The target was a DUF4123 domain-containing protein from Deinococcus, possibly only one domain of the full protein.

Target sequence: MRSSDANWLLSEELQSEAVAQTDGAAQARSVVALLNGGGLYTRTALLVLPLGWLGREGEISARLGIAHVHYQQWKLERISPDQSYLLYSAERLIAELDALCGEPYPYGTLLVSVFDLPLAALVPAELRKFWNYLFGTFSKRPRGVMLALPDGAPILPTETDLEGWQAAGRLARWEI

The starting binder was a 64-residue minibinder: PPRAPVDPEYLEIALIRHRASDDKEGAIRLFMLVYNVSEDDDGDDEDSRRLRATLREHLRIAAQ

Predicted starting complex, target first:
Amino acid sequence: MRSSDANWLLSEELQSEAVAQTDGAAQARSVVALLNGGGLYTRTALLVLPLGWLGREGEISARLGIAHVHYQQWKLERISPDQSYLLYSAERLIAELDALCGEPYPYGTLLVSVFDLPLAALVPAELRKFWNYLFGTFSKRPRGVMLALPDGAPILPTETDLEGWQAAGRLARWEI
Amino acid sequence: PPRAPVDPEYLEIALIRHRASDDKEGAIRLFMLVYNVSEDDDGDDEDSRRLRATLREHLRIAAQ
């Protein structure tokens, strides 16, 4: 009892101080709650990651209680070994996100990682089409979709458009 | 529709992700499929040659 009680007190005090100092997941939790709540017409959101978190999206999804879809793994499982190239367009990428939403995941929201790679291959007009559709038109899907995106990536929506995502409660920054 | 050329800023991000990847060969394969870059392509485009050389160097380091 004595040692266990003392360890518990010290652990909680240390955890409380650490949480008070850095709660860099708070924005992401707020966005996930919104995506899961069923009140959004368009259930999409963006999670901007520091570059040191690339490759660690599984830890993020575990902390948030949502499914992790690693786009590289998902895509490579769906293409022929003989495939020599891929054709990407805004429409095709939206269709892939739609297909992900239809798969039998045990969670109401998906965190999709590595999607910046196909986005980087879109010419500017197609990239704008993709962001506009994802923000305003990707509606009535059975799951929320959150894209994990590298901070500073050239494919990110413009600052003006990011203000729109933020105002809708659909933009989070991972600040850990 | 035509493919966007490789943006050097994005290449830096792709290399960070590659170093952290559990499946480095799969990462290279997908990257080359997305940008239509094959290992037996003579590559008239300097960006394609640079990308291939950079990715090959990362593969060599990862194999250590």

The site combined helices, strands and loops. The binder's first helix lay near target Glu57, Asp116 and Pro150 to Pro154, and its second ran along target Tyr71 to Tyr88 and Leu117. All structures and binding outcomes came from computational prediction, with nothing measured. Each variant was compared with the baseline, the best design up to that point.

## Positions 10, 17 and 30

With aspartate in place of Tyr10, phenylalanine in place of Arg17 and phenylalanine in place of Leu30, the modelled interaction got much weaker. Binder Tyr10 had hydrogen-bonded to target Asp116 and Leu117, whereas aspartate only grazed target Pro154. Phe17 found hydrophobic neighbours but gave up the salt bridges to target Glu57 and Asp116. These losses probably outweighed Phe30's added contact with target Pro118.

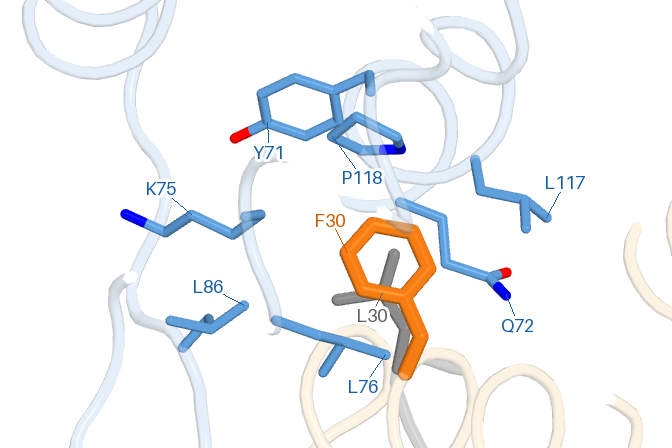
Phenylalanine (orange) in place of binder Leu30 (gray), among target residues (blue) including Tyr71, Leu76 and Leu117. Dashes in these pictures mark polar contacts in a single prediction; the text goes by what most predictions agree on, which may be fewer bonds.

## Position 7

Asparagine in place of Asp7 was predicted to be harmless, with no real gain. Both rested against target Pro154, suggesting that this loop contact did not need the charge. The baseline kept aspartate.

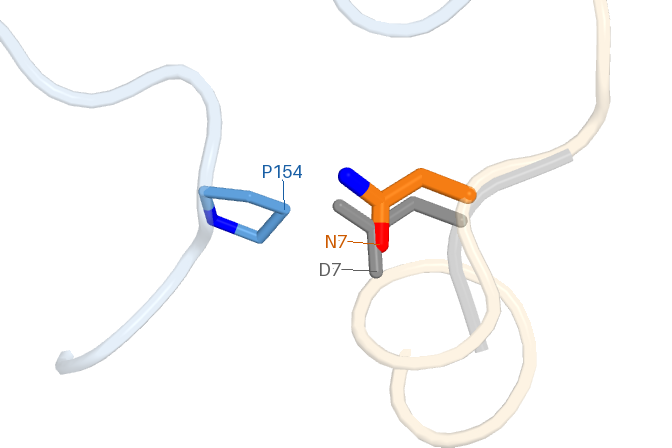
Asparagine in place of binder Asp7, beside target Pro154.

## Positions 4 and 30

Isoleucine in place of Ala4 and phenylalanine in place of Leu30 had a positive predicted effect, and both entered the baseline. Binder Ile4 still touched target Ala121, though without the backbone hydrogen bond. Phe30 kept leucine's contacts with target Tyr71, Gln72, Lys75, Leu76 and Leu117 and also reached Leu86. The ring may have filled this largely hydrophobic pocket better, but neither mutation was tested alone.

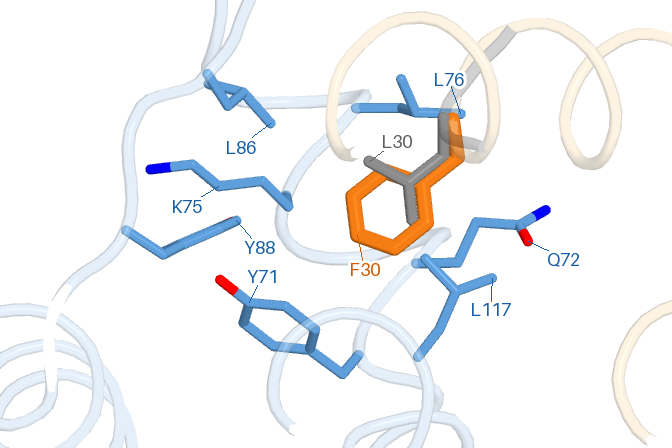
Phenylalanine in place of binder Leu30, near target Tyr71, Leu76, Leu86 and Leu117.

## Positions 29, 30 and 35

Lysine in place of Arg29, isoleucine in place of Phe30 and leucine in place of Tyr35 were predicted to be very harmful together. Lysine lost arginine's hydrogen bonds to the target backbone at Ser80, Pro81 and Gln83. The smaller Ile30 no longer reached target Tyr71, Leu86 or Leu117, and Leu35 lacked the hydroxyl to bond with the Leu117 backbone.

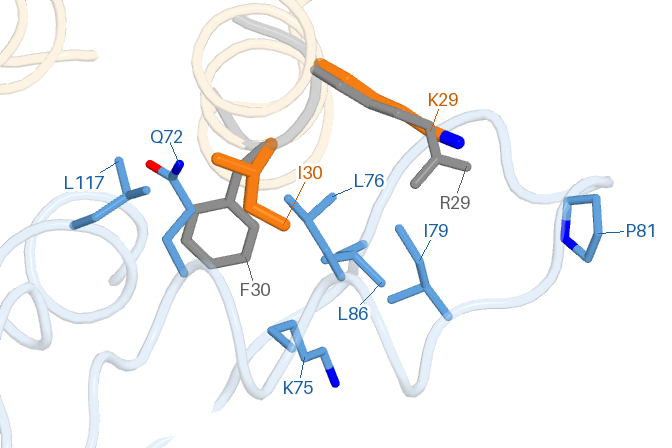
Isoleucine in place of binder Phe30 and lysine in place of Arg29, near target Leu76, Pro81 and Leu86.

## Position 35

The modelled interaction weakened with isoleucine in place of Tyr35. Tyrosine had lain against target Leu117 and Ala121 and hydrogen-bonded to the Leu117 backbone. Isoleucine, shorter and nonpolar, made no lasting contact, and binder Val34 lost touch with target Tyr88.

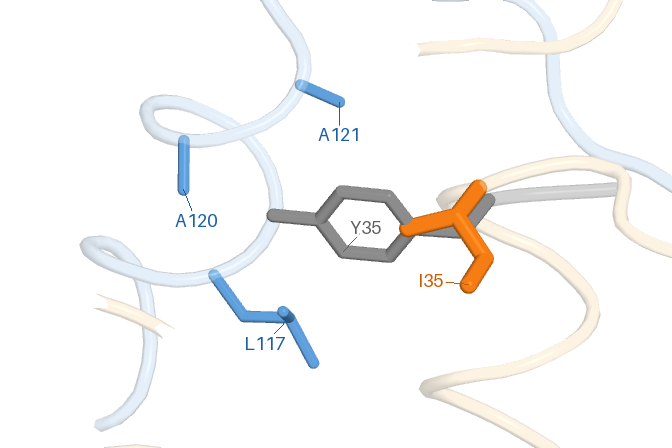
Isoleucine in place of binder Tyr35, by target Leu117, Ala120 and Ala121.

## Positions 13, 20 and 23

Leucine in place of Ile13, leucine in place of Ala20 and glutamate in place of Asp23 had a strongly negative predicted effect. Binder Leu13 added a contact with target Leu51, but Leu20 and Glu23 lost their predecessors' faint contacts. Binder Arg17 also lost its salt bridge to target Glu57, perhaps because the first helix shifted.

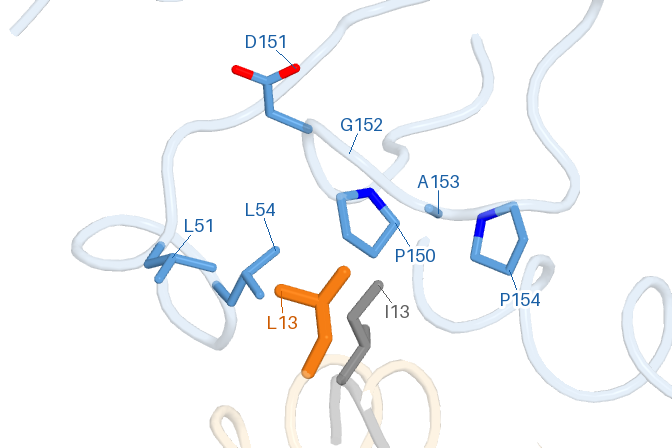
Leucine in place of binder Ile13, near target Leu51, Pro150 and Ala153.

## Positions 13 and 35

Phenylalanine in place of Ile13, with leucine in place of Tyr35, made the modelled interaction far weaker. Binder Phe13 kept target Pro150 and Ala153 and added Leu51 and Gly152. Leu35, however, lost tyrosine's hydrogen bond and packing, while binder Phe30 lost target Leu86. The extra surface at position 13 apparently could not compensate.

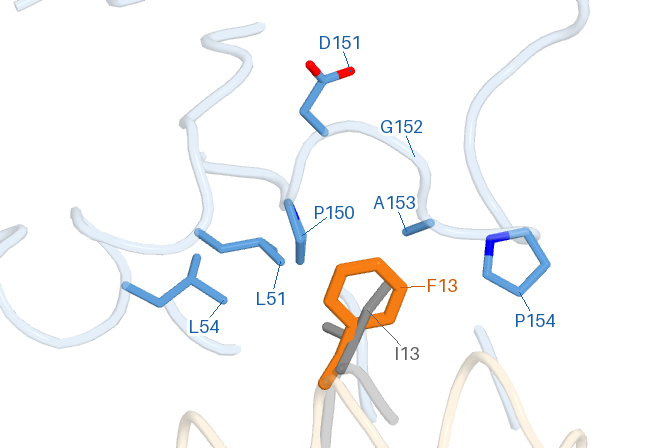
Phenylalanine in place of binder Ile13, near target Leu51, Pro150, Gly152 and Ala153.

## Positions 20, 23 and 33

For arginine in place of Ala20, glutamate in place of Asp23 and lysine in place of Leu33, the predicted effect was sharply negative. Binder Arg20 gained hydrogen bonds to the target backbone at Leu51 and Leu54, but Arg17's bridge to target Glu57 disappeared, and Glu23 made no stable contact. Lys33 kept the backbone pairing with target Leu86 and bonded to Gln83, yet lost leucine's packing along Gln83 to Tyr85.

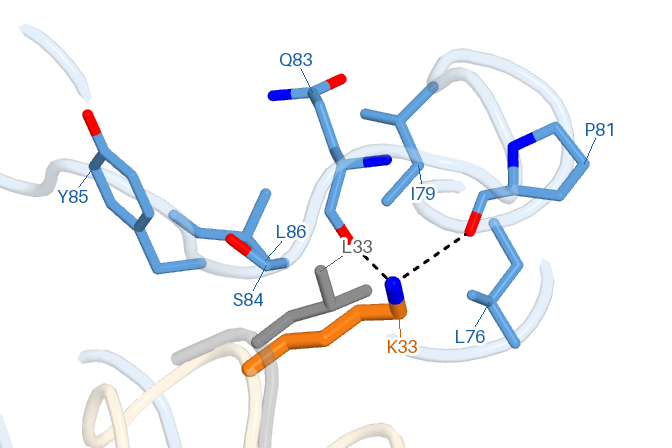
Lysine in place of binder Leu33, beside target Gln83 to Leu86.

## Positions 9, 20 and 30

Proline in place of Glu9, leucine in place of Ala20 and glutamine in place of Phe30 were predicted to be severely harmful. The binder could not be placed reliably, so its new contacts were unknown. Proline may have disturbed the first helix, and polar glutamine probably suited the phenylalanine pocket poorly.

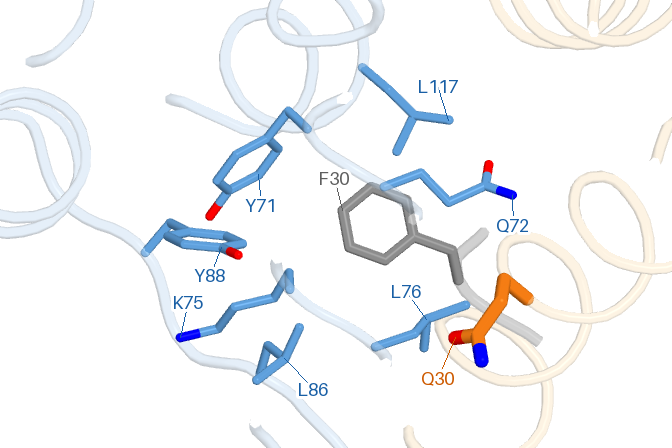
Glutamine in place of binder Phe30, with the variant laid onto the earlier pose, near target Tyr71, Leu76 and Leu117.

## Positions 1, 34 and 35

The modelled interaction became much weaker with phenylalanine in place of Pro1, glutamate in place of Val34 and leucine in place of Tyr35. Binder Phe1 lost proline's contact with target Tyr85, and Leu35 again had no stable partner. Glu34 kept target Tyr88 and Leu117 and added Pro118, but a charge among these hydrophobic side chains was probably costly.

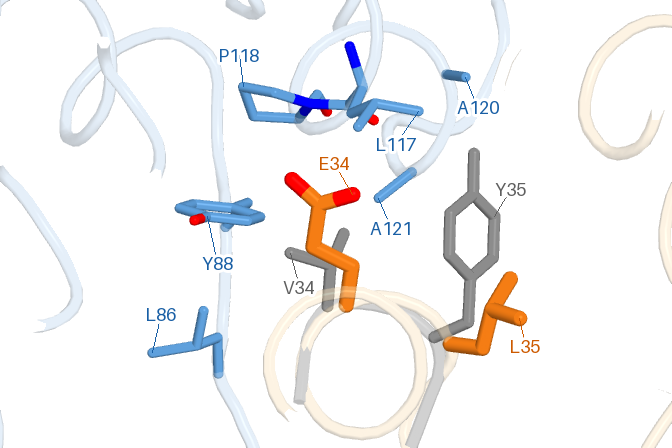
Glutamate in place of binder Val34 and leucine in place of Tyr35, near target Tyr88, Leu117 and Pro118.

## Positions 10 and 33

Tryptophan in place of Tyr10 and valine in place of Leu33 were predicted to be harmful. Binder Trp10 retained most of tyrosine's packing but lost its hydrogen bonds to target Asp116 and Leu117. The shorter Val33 kept the backbone pairing with target Leu86 but fell short of Gln83. Either loss could have contributed.

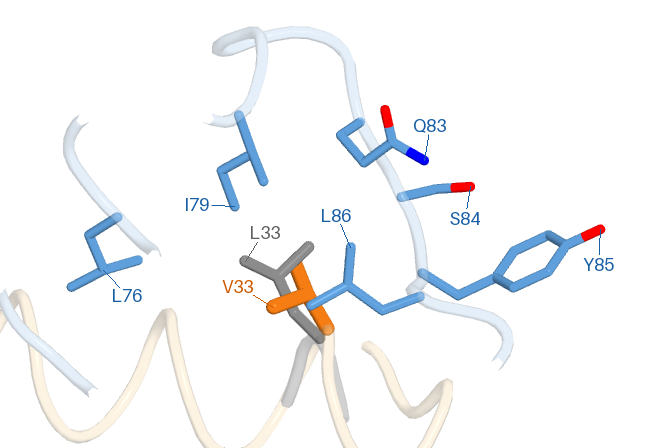
Valine in place of binder Leu33, beside target Gln83 to Leu86.

## Positions 10, 13 and 29

Phenylalanine in place of Tyr10, leucine in place of Ile13 and glutamate in place of Arg29 greatly weakened the modelled interaction. Binder Phe10 lost tyrosine's hydrogen bonds, and Leu13 traded target Ala153 for Asp116. Glu29 still touched target Leu76 but could not donate arginine's hydrogen bonds to the Ser80 to Gln83 loop.

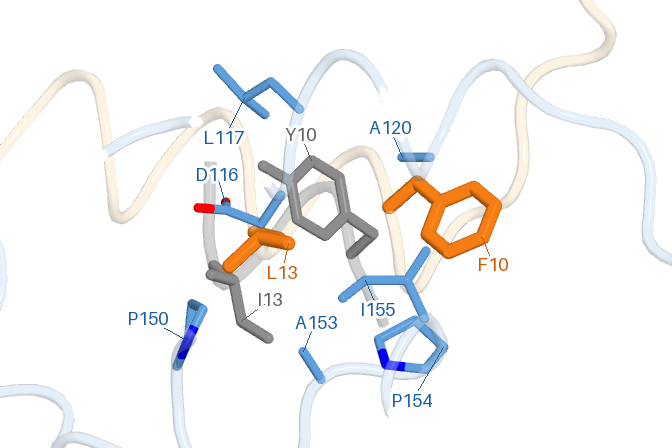
Phenylalanine in place of binder Tyr10 and leucine in place of Ile13, near target Asp116, Ala120, Pro150 and Pro154.

## Position 35

Tryptophan in place of Tyr35 had a negative predicted effect. It touched target Ala120, giving up tyrosine's packing on Leu117 and Ala121 and the backbone hydrogen bond. Together with the isoleucine result, this suggested that tyrosine's shape and hydroxyl mattered more than hydrophobic bulk.

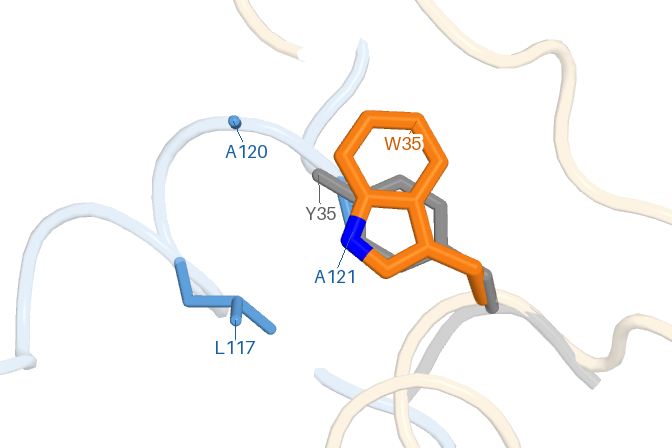
Tryptophan in place of binder Tyr35, by target Leu117, Ala120 and Ala121.

## Positions 10, 13 and 30

With aspartate in place of Tyr10, lysine in place of Ile13 and leucine in place of Phe30, the predicted effect was heavily negative. No trustworthy binding arrangement emerged. Leucine had been tolerated in the starting binder, so suspicion fell on the new charges facing the target's nonpolar Ala120, Pro150 and Pro154.

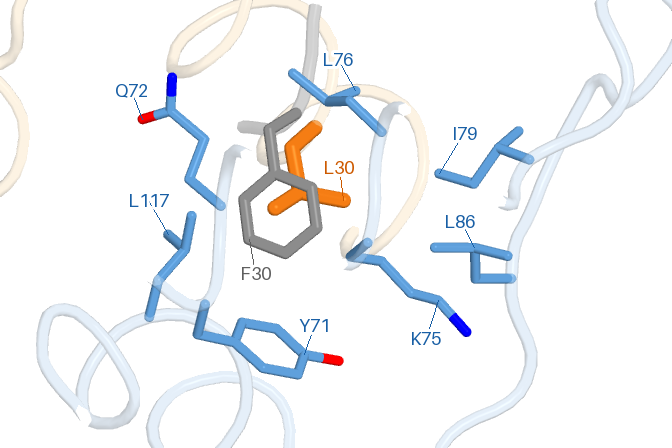
Leucine in place of binder Phe30, near target Tyr71, Leu76, Leu86 and Leu117.

## Position 10

Lysine in place of Tyr10 strengthened the modelled interaction and joined the baseline. It gave up target Asp116 and Leu117, kept Ala120 and Pro154, reached Ile155 and hydrogen-bonded to the Leu122 backbone. Binder Arg17 and Phe30 gained target Leu117 and Pro118, respectively. Tyrosine's hydrogen bonds were thus replaceable, and a slimmer side chain may have let the helices settle better.

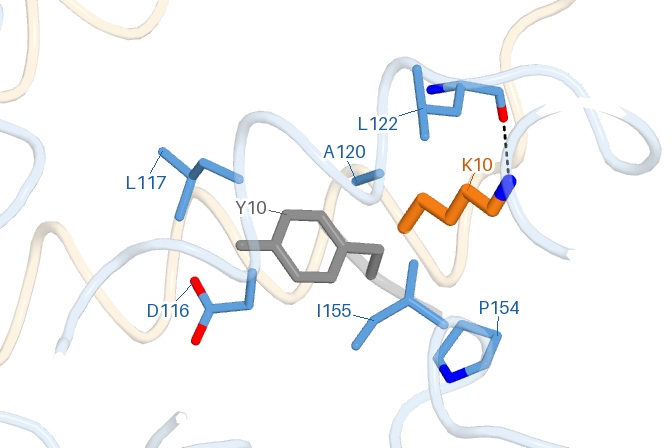
Lysine in place of binder Tyr10, near target Ala120, Leu122, Pro154 and Ile155.

## Position 27

Methionine in place of Ala27 was predicted to be very harmful. Alanine had only brushed target Gln72, while methionine pressed against Gln72 and Val114. Binder Lys10 lost target Ile155 and moved its hydrogen bond from Leu122 to Ala120. Added bulk may have displaced the binder, though the contacts did not explain so large a penalty.

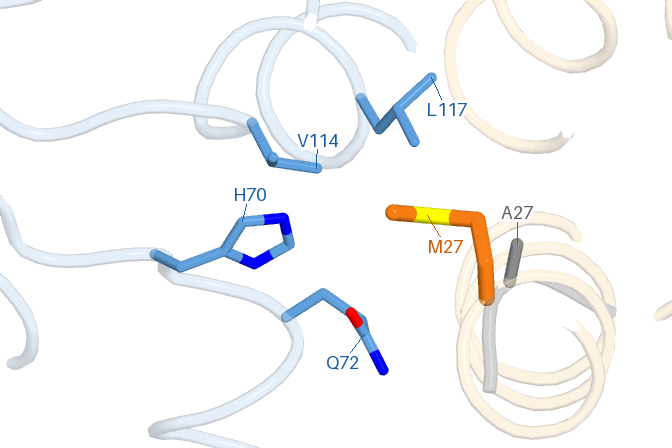
Methionine in place of binder Ala27, near target Gln72 and Val114.

## Positions 4, 10 and 50

Alanine in place of Ile4, asparagine in place of Lys10 and leucine in place of Arg50 were predicted to be helpful, and all were kept. Binder Ala4 still touched target Ala121. Asn10 retained target Ala120 and Pro154 but lost Ile155 and the Leu122 hydrogen bond. Binder Pro5 gained target Ala121 and Leu122, and Asp7 regained Pro154, perhaps because smaller neighbours let their loop approach. Position 50, in the third helix, had no lasting target contact before or after. No single mutation could be credited.

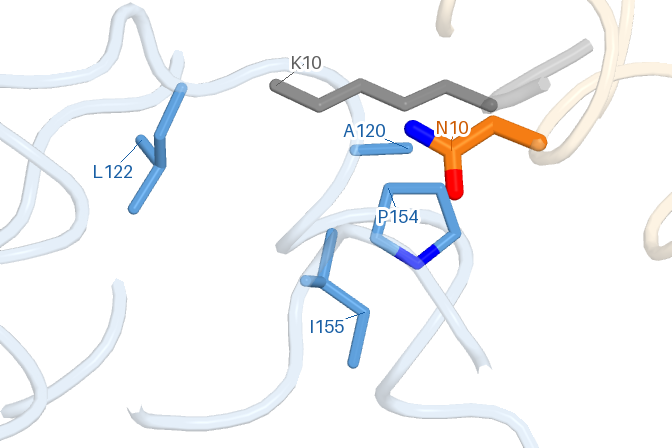
Asparagine in place of binder Lys10, near target Ala120, Leu122 and Pro154.

## What the target wanted

That variant was the best overall, with a confidently modelled interface and a much stronger predicted interaction than the start. It carried Asn10, Phe30 and Leu50, with position 4 back at alanine.

Final sequence: PPRAPVDPENLEIALIRHRASDDKEGAIRFFMLVYNVSEDDDGDDEDSRLLRATLREHLRIAAQ

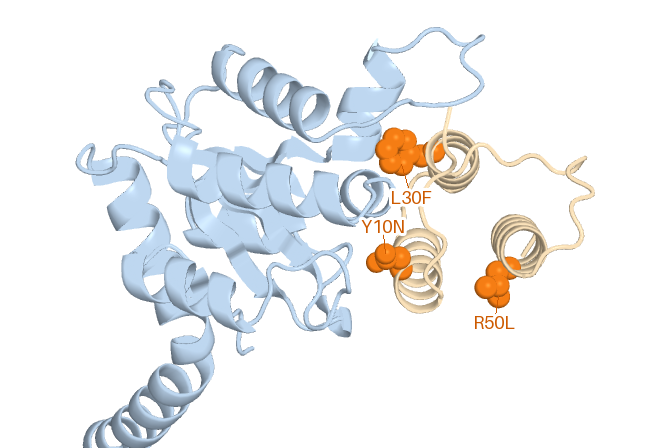
The final complex, with the target pale blue, the binder pale orange and side chains differing from the start as orange spheres.

On the binder's second helix, the predictions favored phenylalanine at 30 in the pocket around target Tyr71, Leu76 and Leu117, leucine at 33 along target Gln83 to Leu86, and arginine at 29 bonding to the target's loop backbone. On the first helix, they favored arginine at 17 against target Glu57 and Asp116, and isoleucine at 13 against Pro150 and Ala153. These preferences rested on combined mutations.

Position 10 did best with lysine or asparagine beside target Ala120 and Pro154, while binder Ala4 and Pro5 covered the target's Ala121 region. Single mutations supported a small residue at 27 and tyrosine at 35, although Tyr35 made no steady contact in the final model.

The predictions argued against bulk at 27 and, less cleanly, larger residues at 20, aspartate at 10, and charged or polar replacements at 13, 30, 33 and 34.